A nanobody against a putative Fe-S oxidoreductase from Desulfotignum phosphitoxidans

The site on this putative Fe-S oxidoreductase posed a mixed chemical problem. It combined greasy side chains on helices and loops with an arginine and exposed backbone groups, so a binder had to cover hydrophobic surface without stranding polar atoms. All structures and outcomes here came from prediction and may not reflect real binding.

Target: MALPLRKEPVKPGPCMKCGACCAFYSVALQDTDDDRGVPLDLIKGDRISGWFMKGTQAMSPRCAALEGAVGTRVTCAIYMARPGVCRDFPRSWENGRENPLCDRARMVYGLQPFSSH

Starting nanobody: QVQLVESGGGLVQAGGSLRLSCAASGSIGNILLMGWYRQAPGKERELVAAINNRGNTVYADSVKGRFTISRDNAKNTVYLQMNSLKPEDTAVYYCNFDARNLYGGDPVPESYWGKGTPVTVSS

Here is the predicted structure of the unmutated complex.
Amino acid sequence: MALPLRKEPVKPGPCMKCGACCAFYSVALQDTDDDRGVPLDLIKGDRISGWFMKGTQAMSPRCAALEGAVGTRVTCAIYMARPGVCRDFPRSWENGRENPLCDRARMVYGLQPFSSH
Amino acid sequence: QVQLVESGGGLVQAGGSLRLSCAASGSIGNILLMGWYRQAPGKERELVAAINNRGNTVYADSVKGRFTISRDNAKNTVYLQMNSLKPEDTAVYYCNFDARNLYGGDPVPESYWGKGTPVTVSS
Repeated sequence: MALPLRKEPVKPGPCMKCGACCAFYSVALQDTDDDRGVPLDLIKGDRISGWFMKGTQAMSPRCAALEGAVGTRVTCAIYMARPGVCRDFPRSWENGRENPLCDRARMVYGLQPFSSH
Repeated sequence: QVQLVESGGGLVQAGGSLRLSCAASGSIGNILLMGWYRQAPGKERELVAAINNRGNTVYADSVKGRFTISRDNAKNTVYLQMNSLKPEDTAVYYCNFDARNLYGGDPVPESYWGKGTPVTVSS
């Protein structure tokens, strides 16, 4: 059974004004994601190529669960059910350390890296 | 195989200028971001400047107003014009390209780094 897309609480934070990584990187599903309840209509792939969030395997990528405009206001429609790779991806300085992957996705979209403060 | 080739580094007196260049050799896909980083002895590598494929730029606070990043898309080349150089700008400068390539029809992100070009600013 798929989780409801908008009934889970969404934690506020700088990523709600960003969304760059959700619109830049491929989002692969792992075996550990089988029990998370990612809606099947948001997934694309096959057994041979692997499974991905729809839209993230394109030359102009954008996760199908991303709502809103990158750089202004975004939400993940499935935040509480999001894949492990999304859960484990810290924004730059979230853990007191720079995340260059976060910074680069932001710079691709013309956004400044997050500051350490 | 893609290689980034940096040039334009060297020794310069404080207040002087240098222009760094970095060009990709080989077949490189869609370059989404070109950047310059630097690492001084005993310090962490830091972003200096970056430019995306639409011309939006980002600069470190320490170089704003003195350095200008630009790109030539036809040559897959990024430049860094460094003016009003200070001894604190002494570092090895690295270029970095973030691209997205197709491999068998699948887009794959690739990050390429140059080997670095030393810049020394004497007082």

Numbering runs sequentially along each chain, not by an antibody scheme. In the starting model, the nanobody's CDR1 and CDR2 gathered around the target helix bearing M107 and V108, while CDR3 reached target F24, R104 and the loop from Q57 to P61. Each mutant was made from, and compared with, the best design so far, called the template.

1. The mutation L32M left predicted binding about the same. In CDR1, methionine lay against target F24 and V108 as leucine had, a like-for-like hydrophobic exchange. The template kept leucine.

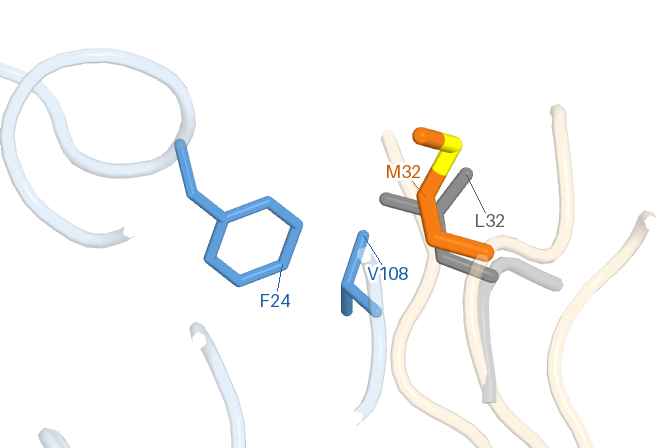
L32M beside target F24 and V108, with the old side chain gray, the new one orange and target residues blue. Here and below, any dashes link polar atoms that lie close in one sampled model; the discussion ignores those that don't recur across predictions.

2. With D106F, affinity was expected to rise. The CDR3 aspartate had no stable partner, whereas phenylalanine rested on target S49, and binder R100 gained a hydrogen bond to the target M59 backbone. Replacing an idle charge with a ring may have helped seat the loop. This mutant became the template.

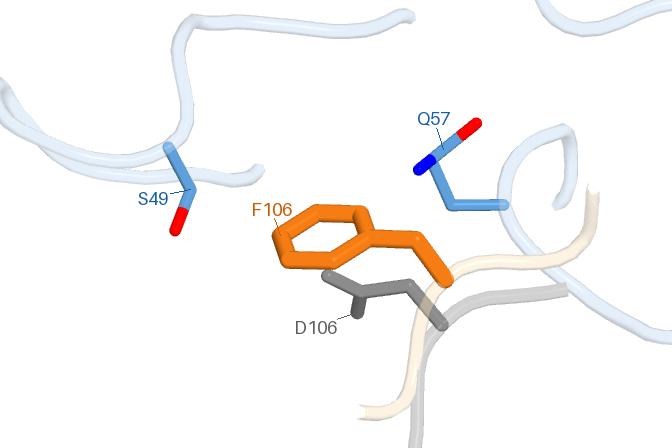
D106F with target S49 and Q57.

3. Next came N52I/F106L, which sharply diminished predicted binding. No reliable pose emerged. In CDR2, N52 had touched target V108 and hydrogen-bonded to its backbone, which an isoleucine side chain cannot do. That was a plausible cause, but the ring at binder position 106 went too, so the effects could not be separated.

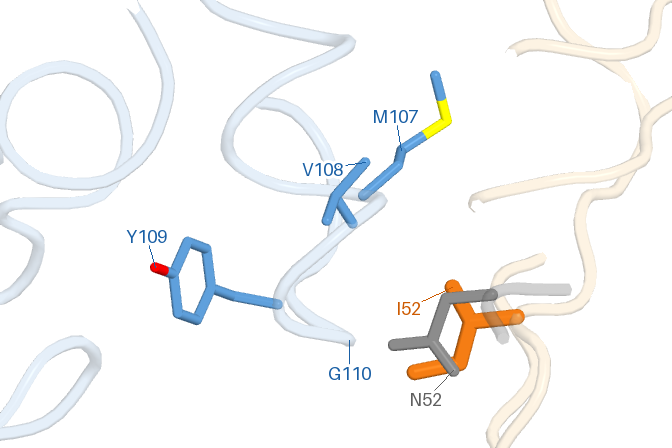
N52I with target M107, V108, Y109 and G110.

4. The mutation L33P greatly weakened predicted binding. The CDR1 leucine had sat against target M107 and V108, and the mutant could not be placed with confidence. Proline probably removed that packing and strained the local backbone.

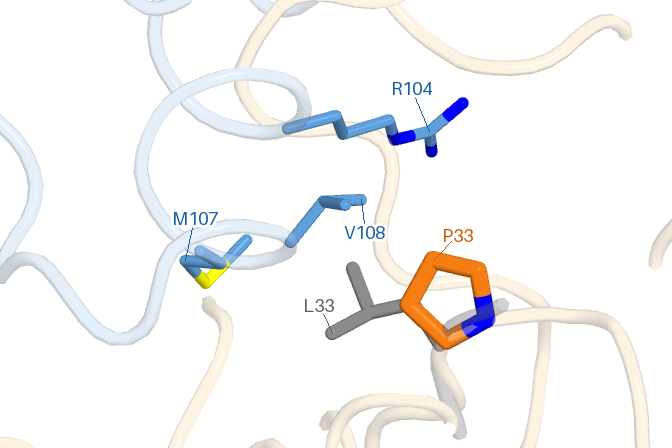
L33P laid onto the template's pose, with target R104, M107 and V108.

5. With N30Y/R100I, affinity was expected to fall. In CDR1, tyrosine turned a glancing contact with target M59 into proper packing, and binder L32 touched target V108. In CDR3, isoleucine still met target M59 and P61, but lost arginine's packing on F24 and its hydrogen bonds to the F24 and M59 backbone. Those losses may have outweighed the gains.

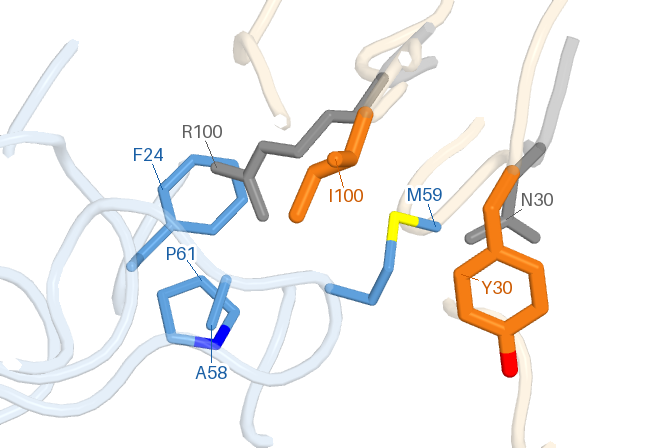
N30Y/R100I with target F24, A58, M59 and P61.

6. R100S was then examined alone, and it reduced predicted binding. Serine made no lasting contact with the target. It was presumably too short to replace arginine, whose long stem supplied packing and whose guanidinium could reach backbone carbonyls.

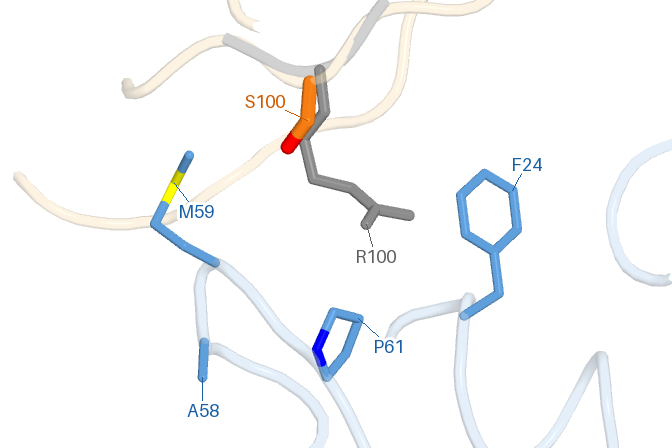
R100S with target F24, A58, M59 and P61.

7. The mutation L33F weakened predicted binding severely. Phenylalanine kept target M107 and V108 and added R104, but binder N56, V58 and F106 came away from target G110, M107 and S49, respectively. The larger ring seemed to wedge the surfaces apart.

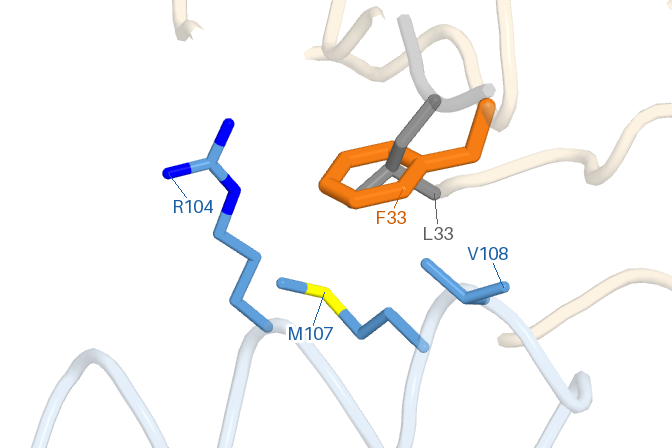
L33F with target R104, M107 and V108.

8. With Y59I, affinity was expected to hold steady. This CDR2 tyrosine had hydrogen-bonded to target Q112 through its own backbone, while isoleucine only grazed Q112. Neither the ring nor that bond appeared important, and the template was retained.

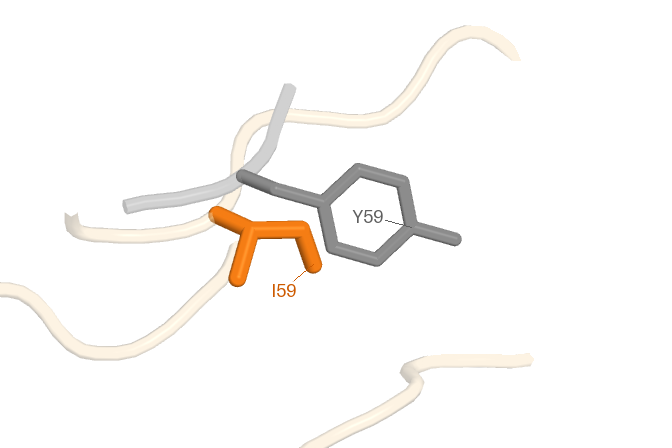
Y59I, with no target residue near enough to be drawn.

9. Next was N52D, which greatly diminished predicted binding. The model found no convincing pose. Aspartate is about the size of asparagine but cannot donate a hydrogen bond, and would probably leave a negative charge facing the target V108 carbonyl. This pointed to a need for the amide itself.

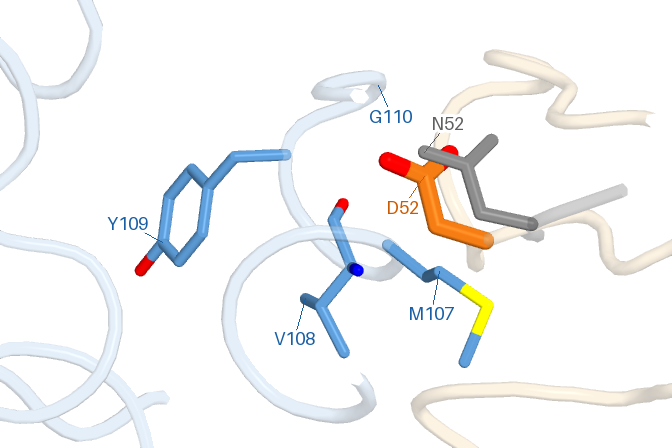
N52D with target M107, V108, Y109 and G110.

10. The pair Y59L/L102M left predicted binding essentially unchanged. Leucine at binder position 59 gave up the backbone bond and merely brushed target Q112. In CDR3, methionine covered target M59 as L102 had, and binder N30 also settled against it. The hydrophobic cover was apparently equivalent, and neither mutation was kept.

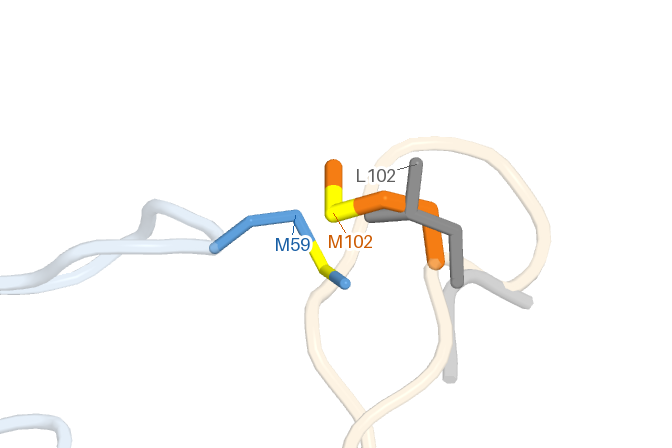
L102M with target M59.

11. With A50K, affinity was expected to drop steeply. The CDR2 alanine had lain just within reach of target M107, and the lysine mutant had no dependable pose. A long, charged side chain probably found neither room nor a partner beside that methionine.

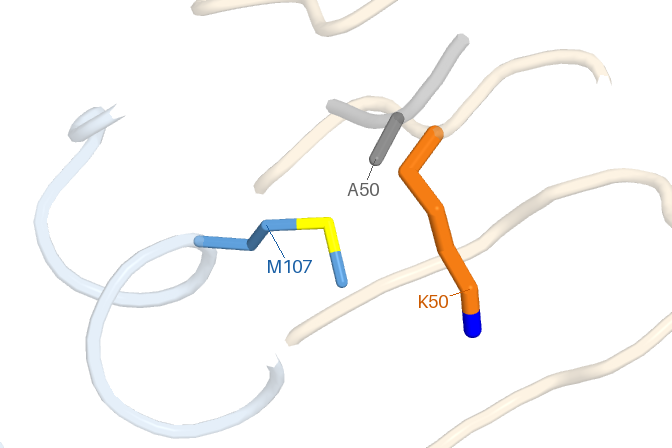
A50K with target M107.

12. P109L was examined next, and it enhanced predicted binding. The CDR3 proline had made no consistent contact, whereas leucine reached target F24 and Y25. Their aromatic rings offered a natural surface for a branched aliphatic side chain, which likely explained the gain. The mutation joined the template.

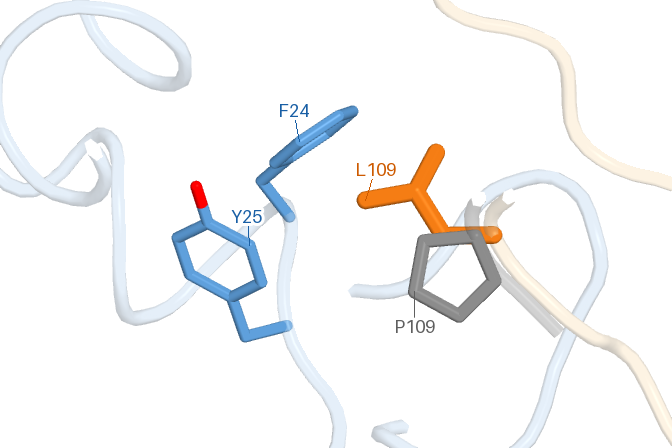
P109L with target F24 and Y25.

13. The pair N30R/D98I improved predicted binding. Where asparagine had skimmed target M59, arginine lay along it and hydrogen-bonded to S60. In CDR3, isoleucine replaced the salt bridge to target R104 with packing on the same residue. The salt bridge was thus dispensable in this combination, though neither mutation could be credited alone. Both were carried forward.

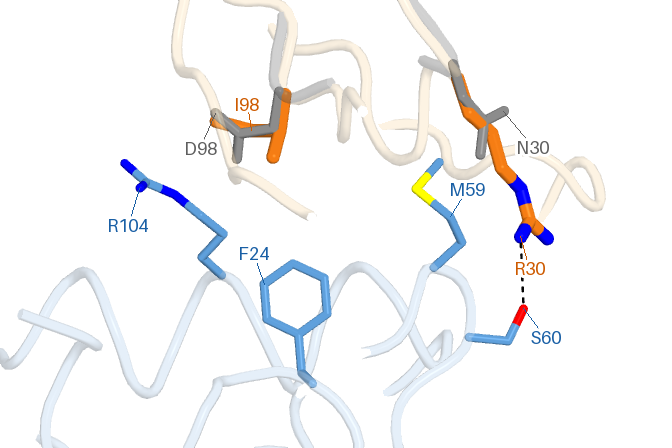
N30R/D98I with target F24, M59, S60 and R104.

14. With P107R, affinity was expected to fall sharply. The CDR3 proline had rested on target Q57 and A58. Arginine instead touched target M59 and hydrogen-bonded to S26 and the T56 backbone. Binder L47 gained target P113, but binder R30 lost both M59 and S60. The new bonds apparently came at the cost of a shifted fit.

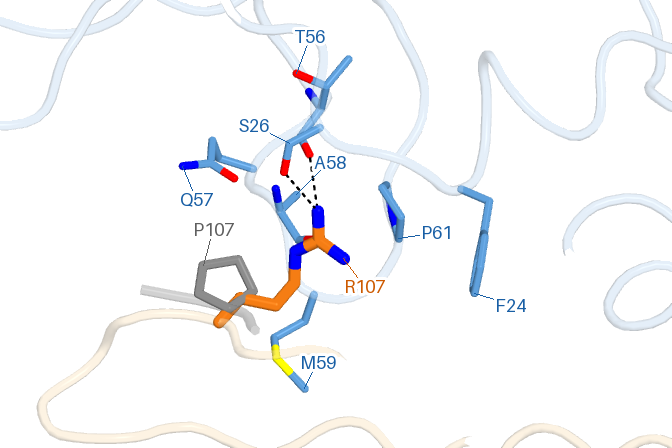
P107R with target S26, T56, Q57, A58 and M59.

15. L32Q was then examined, and predicted binding was hardly affected. Glutamine lay against target F24 just as leucine did, suggesting that this position needed no strongly hydrophobic side chain. The template stayed as it was.

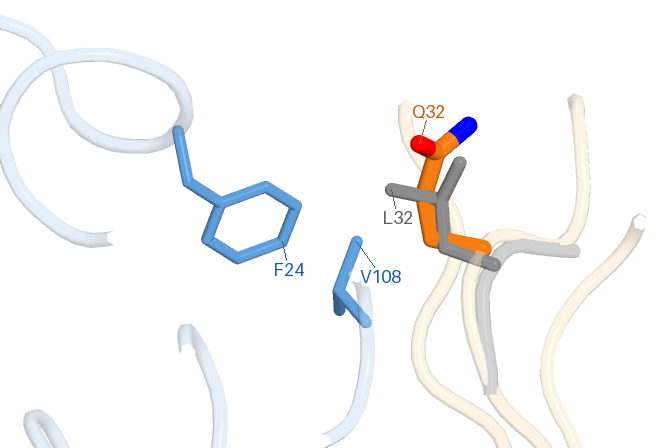
L32Q with target F24 and V108.

16. The pair P107L/L109S greatly weakened predicted binding. Leucine at binder position 107 kept target Q57 and A58 and added M59, but serine lost target Y25 and scarcely reached F24. As with P107R, binder L47 gained target P113 while binder R30 lost its bond to S60. Proline's rigidity may have held the loop in register, although the lost aromatic contacts could also explain the decline.

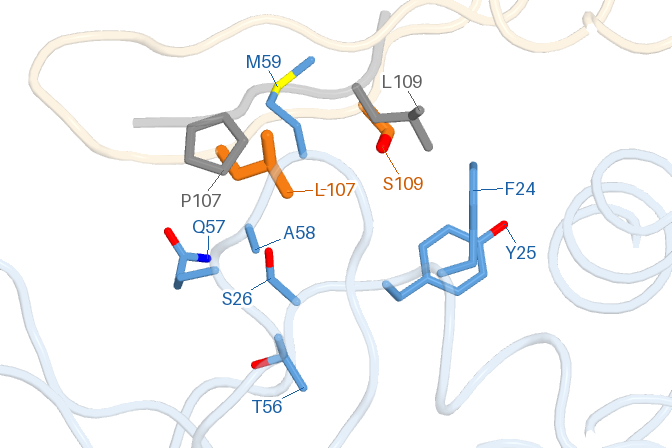
P107L/L109S with target F24, Y25, Q57, A58 and M59.

17. With N52F/L109F, affinity was expected to fall a long way. No trustworthy pose was obtained. Phenylalanine could not reproduce the bond from binder N52 to the target V108 backbone, in keeping with the other substitutions there. Whether a ring could replace binder L109 against target F24 and Y25 remained open.

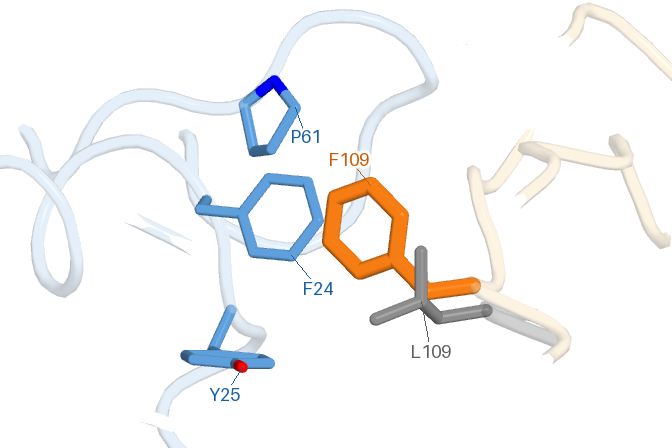
L109F laid onto the template's pose, with target F24, Y25 and P61.

18. R100M was examined, and it diminished predicted binding. Methionine preserved packing on target M59 and P61 but lost the F24 contact and the backbone hydrogen bonds. Together with the serine and isoleucine mutants, this suggested that arginine's polar head mattered as well as its length.

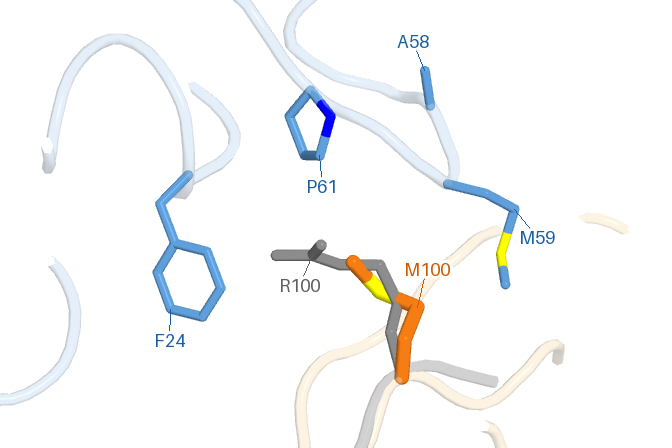
R100M with target F24, A58, M59 and P61.

The best design was the template from mutant 13, carrying N30R/D98I/D106F/P109L. Its predicted binding was far better than that of the starting nanobody, with a moderately confident interface.

Final nanobody: QVQLVESGGGLVQAGGSLRLSCAASGSIGRILLMGWYRQAPGKERELVAAINNRGNTVYADSVKGRFTISRDNAKNTVYLQMNSLKPEDTAVYYCNFIARNLYGGFPVLESYWGKGTPVTVSS

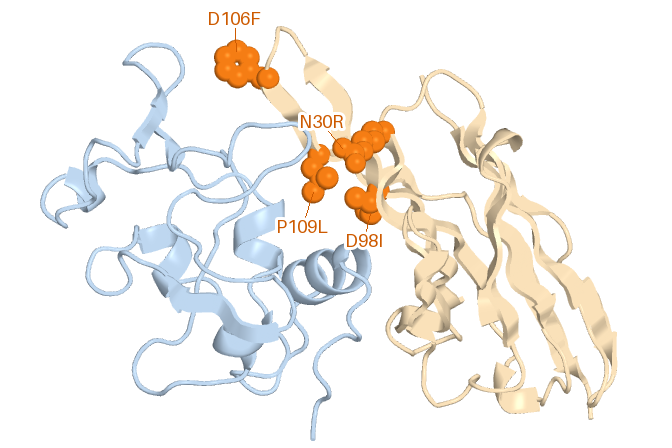
The final complex, with the target pale blue, the binder pale orange and side chains that differ from the start as orange spheres.

For this target, the predictions favored hydrophobic packing anchored by hydrogen bonds to the target backbone. Binder N52 supplied an amide for the backbone of target V108, and binder R100 a long donor for that of F24 and M59. Every mutant that replaced either was predicted to bind less well.

Around target M107 and V108, the models favored a snug fit, with leucine at binder position 33, a small residue at 50, and support from binder L47 and V58. Across target F24, Y25 and the Q57 to P61 loop, they favored leucine at binder position 109, proline at 107, and leucine or methionine at 102. Binder R30 and I98 were supported only as a pair. Phenylalanine at binder position 106 helped when introduced, but its contact with target S49 did not persist in the final model, so the contacts did not fully explain its value. Binder positions 32 and 59 tolerated the changes tried.

The predictions argued against a ring or proline at binder position 33, a long charged side chain at 50, aspartate at 52, and new contacts gained by displacing existing ones.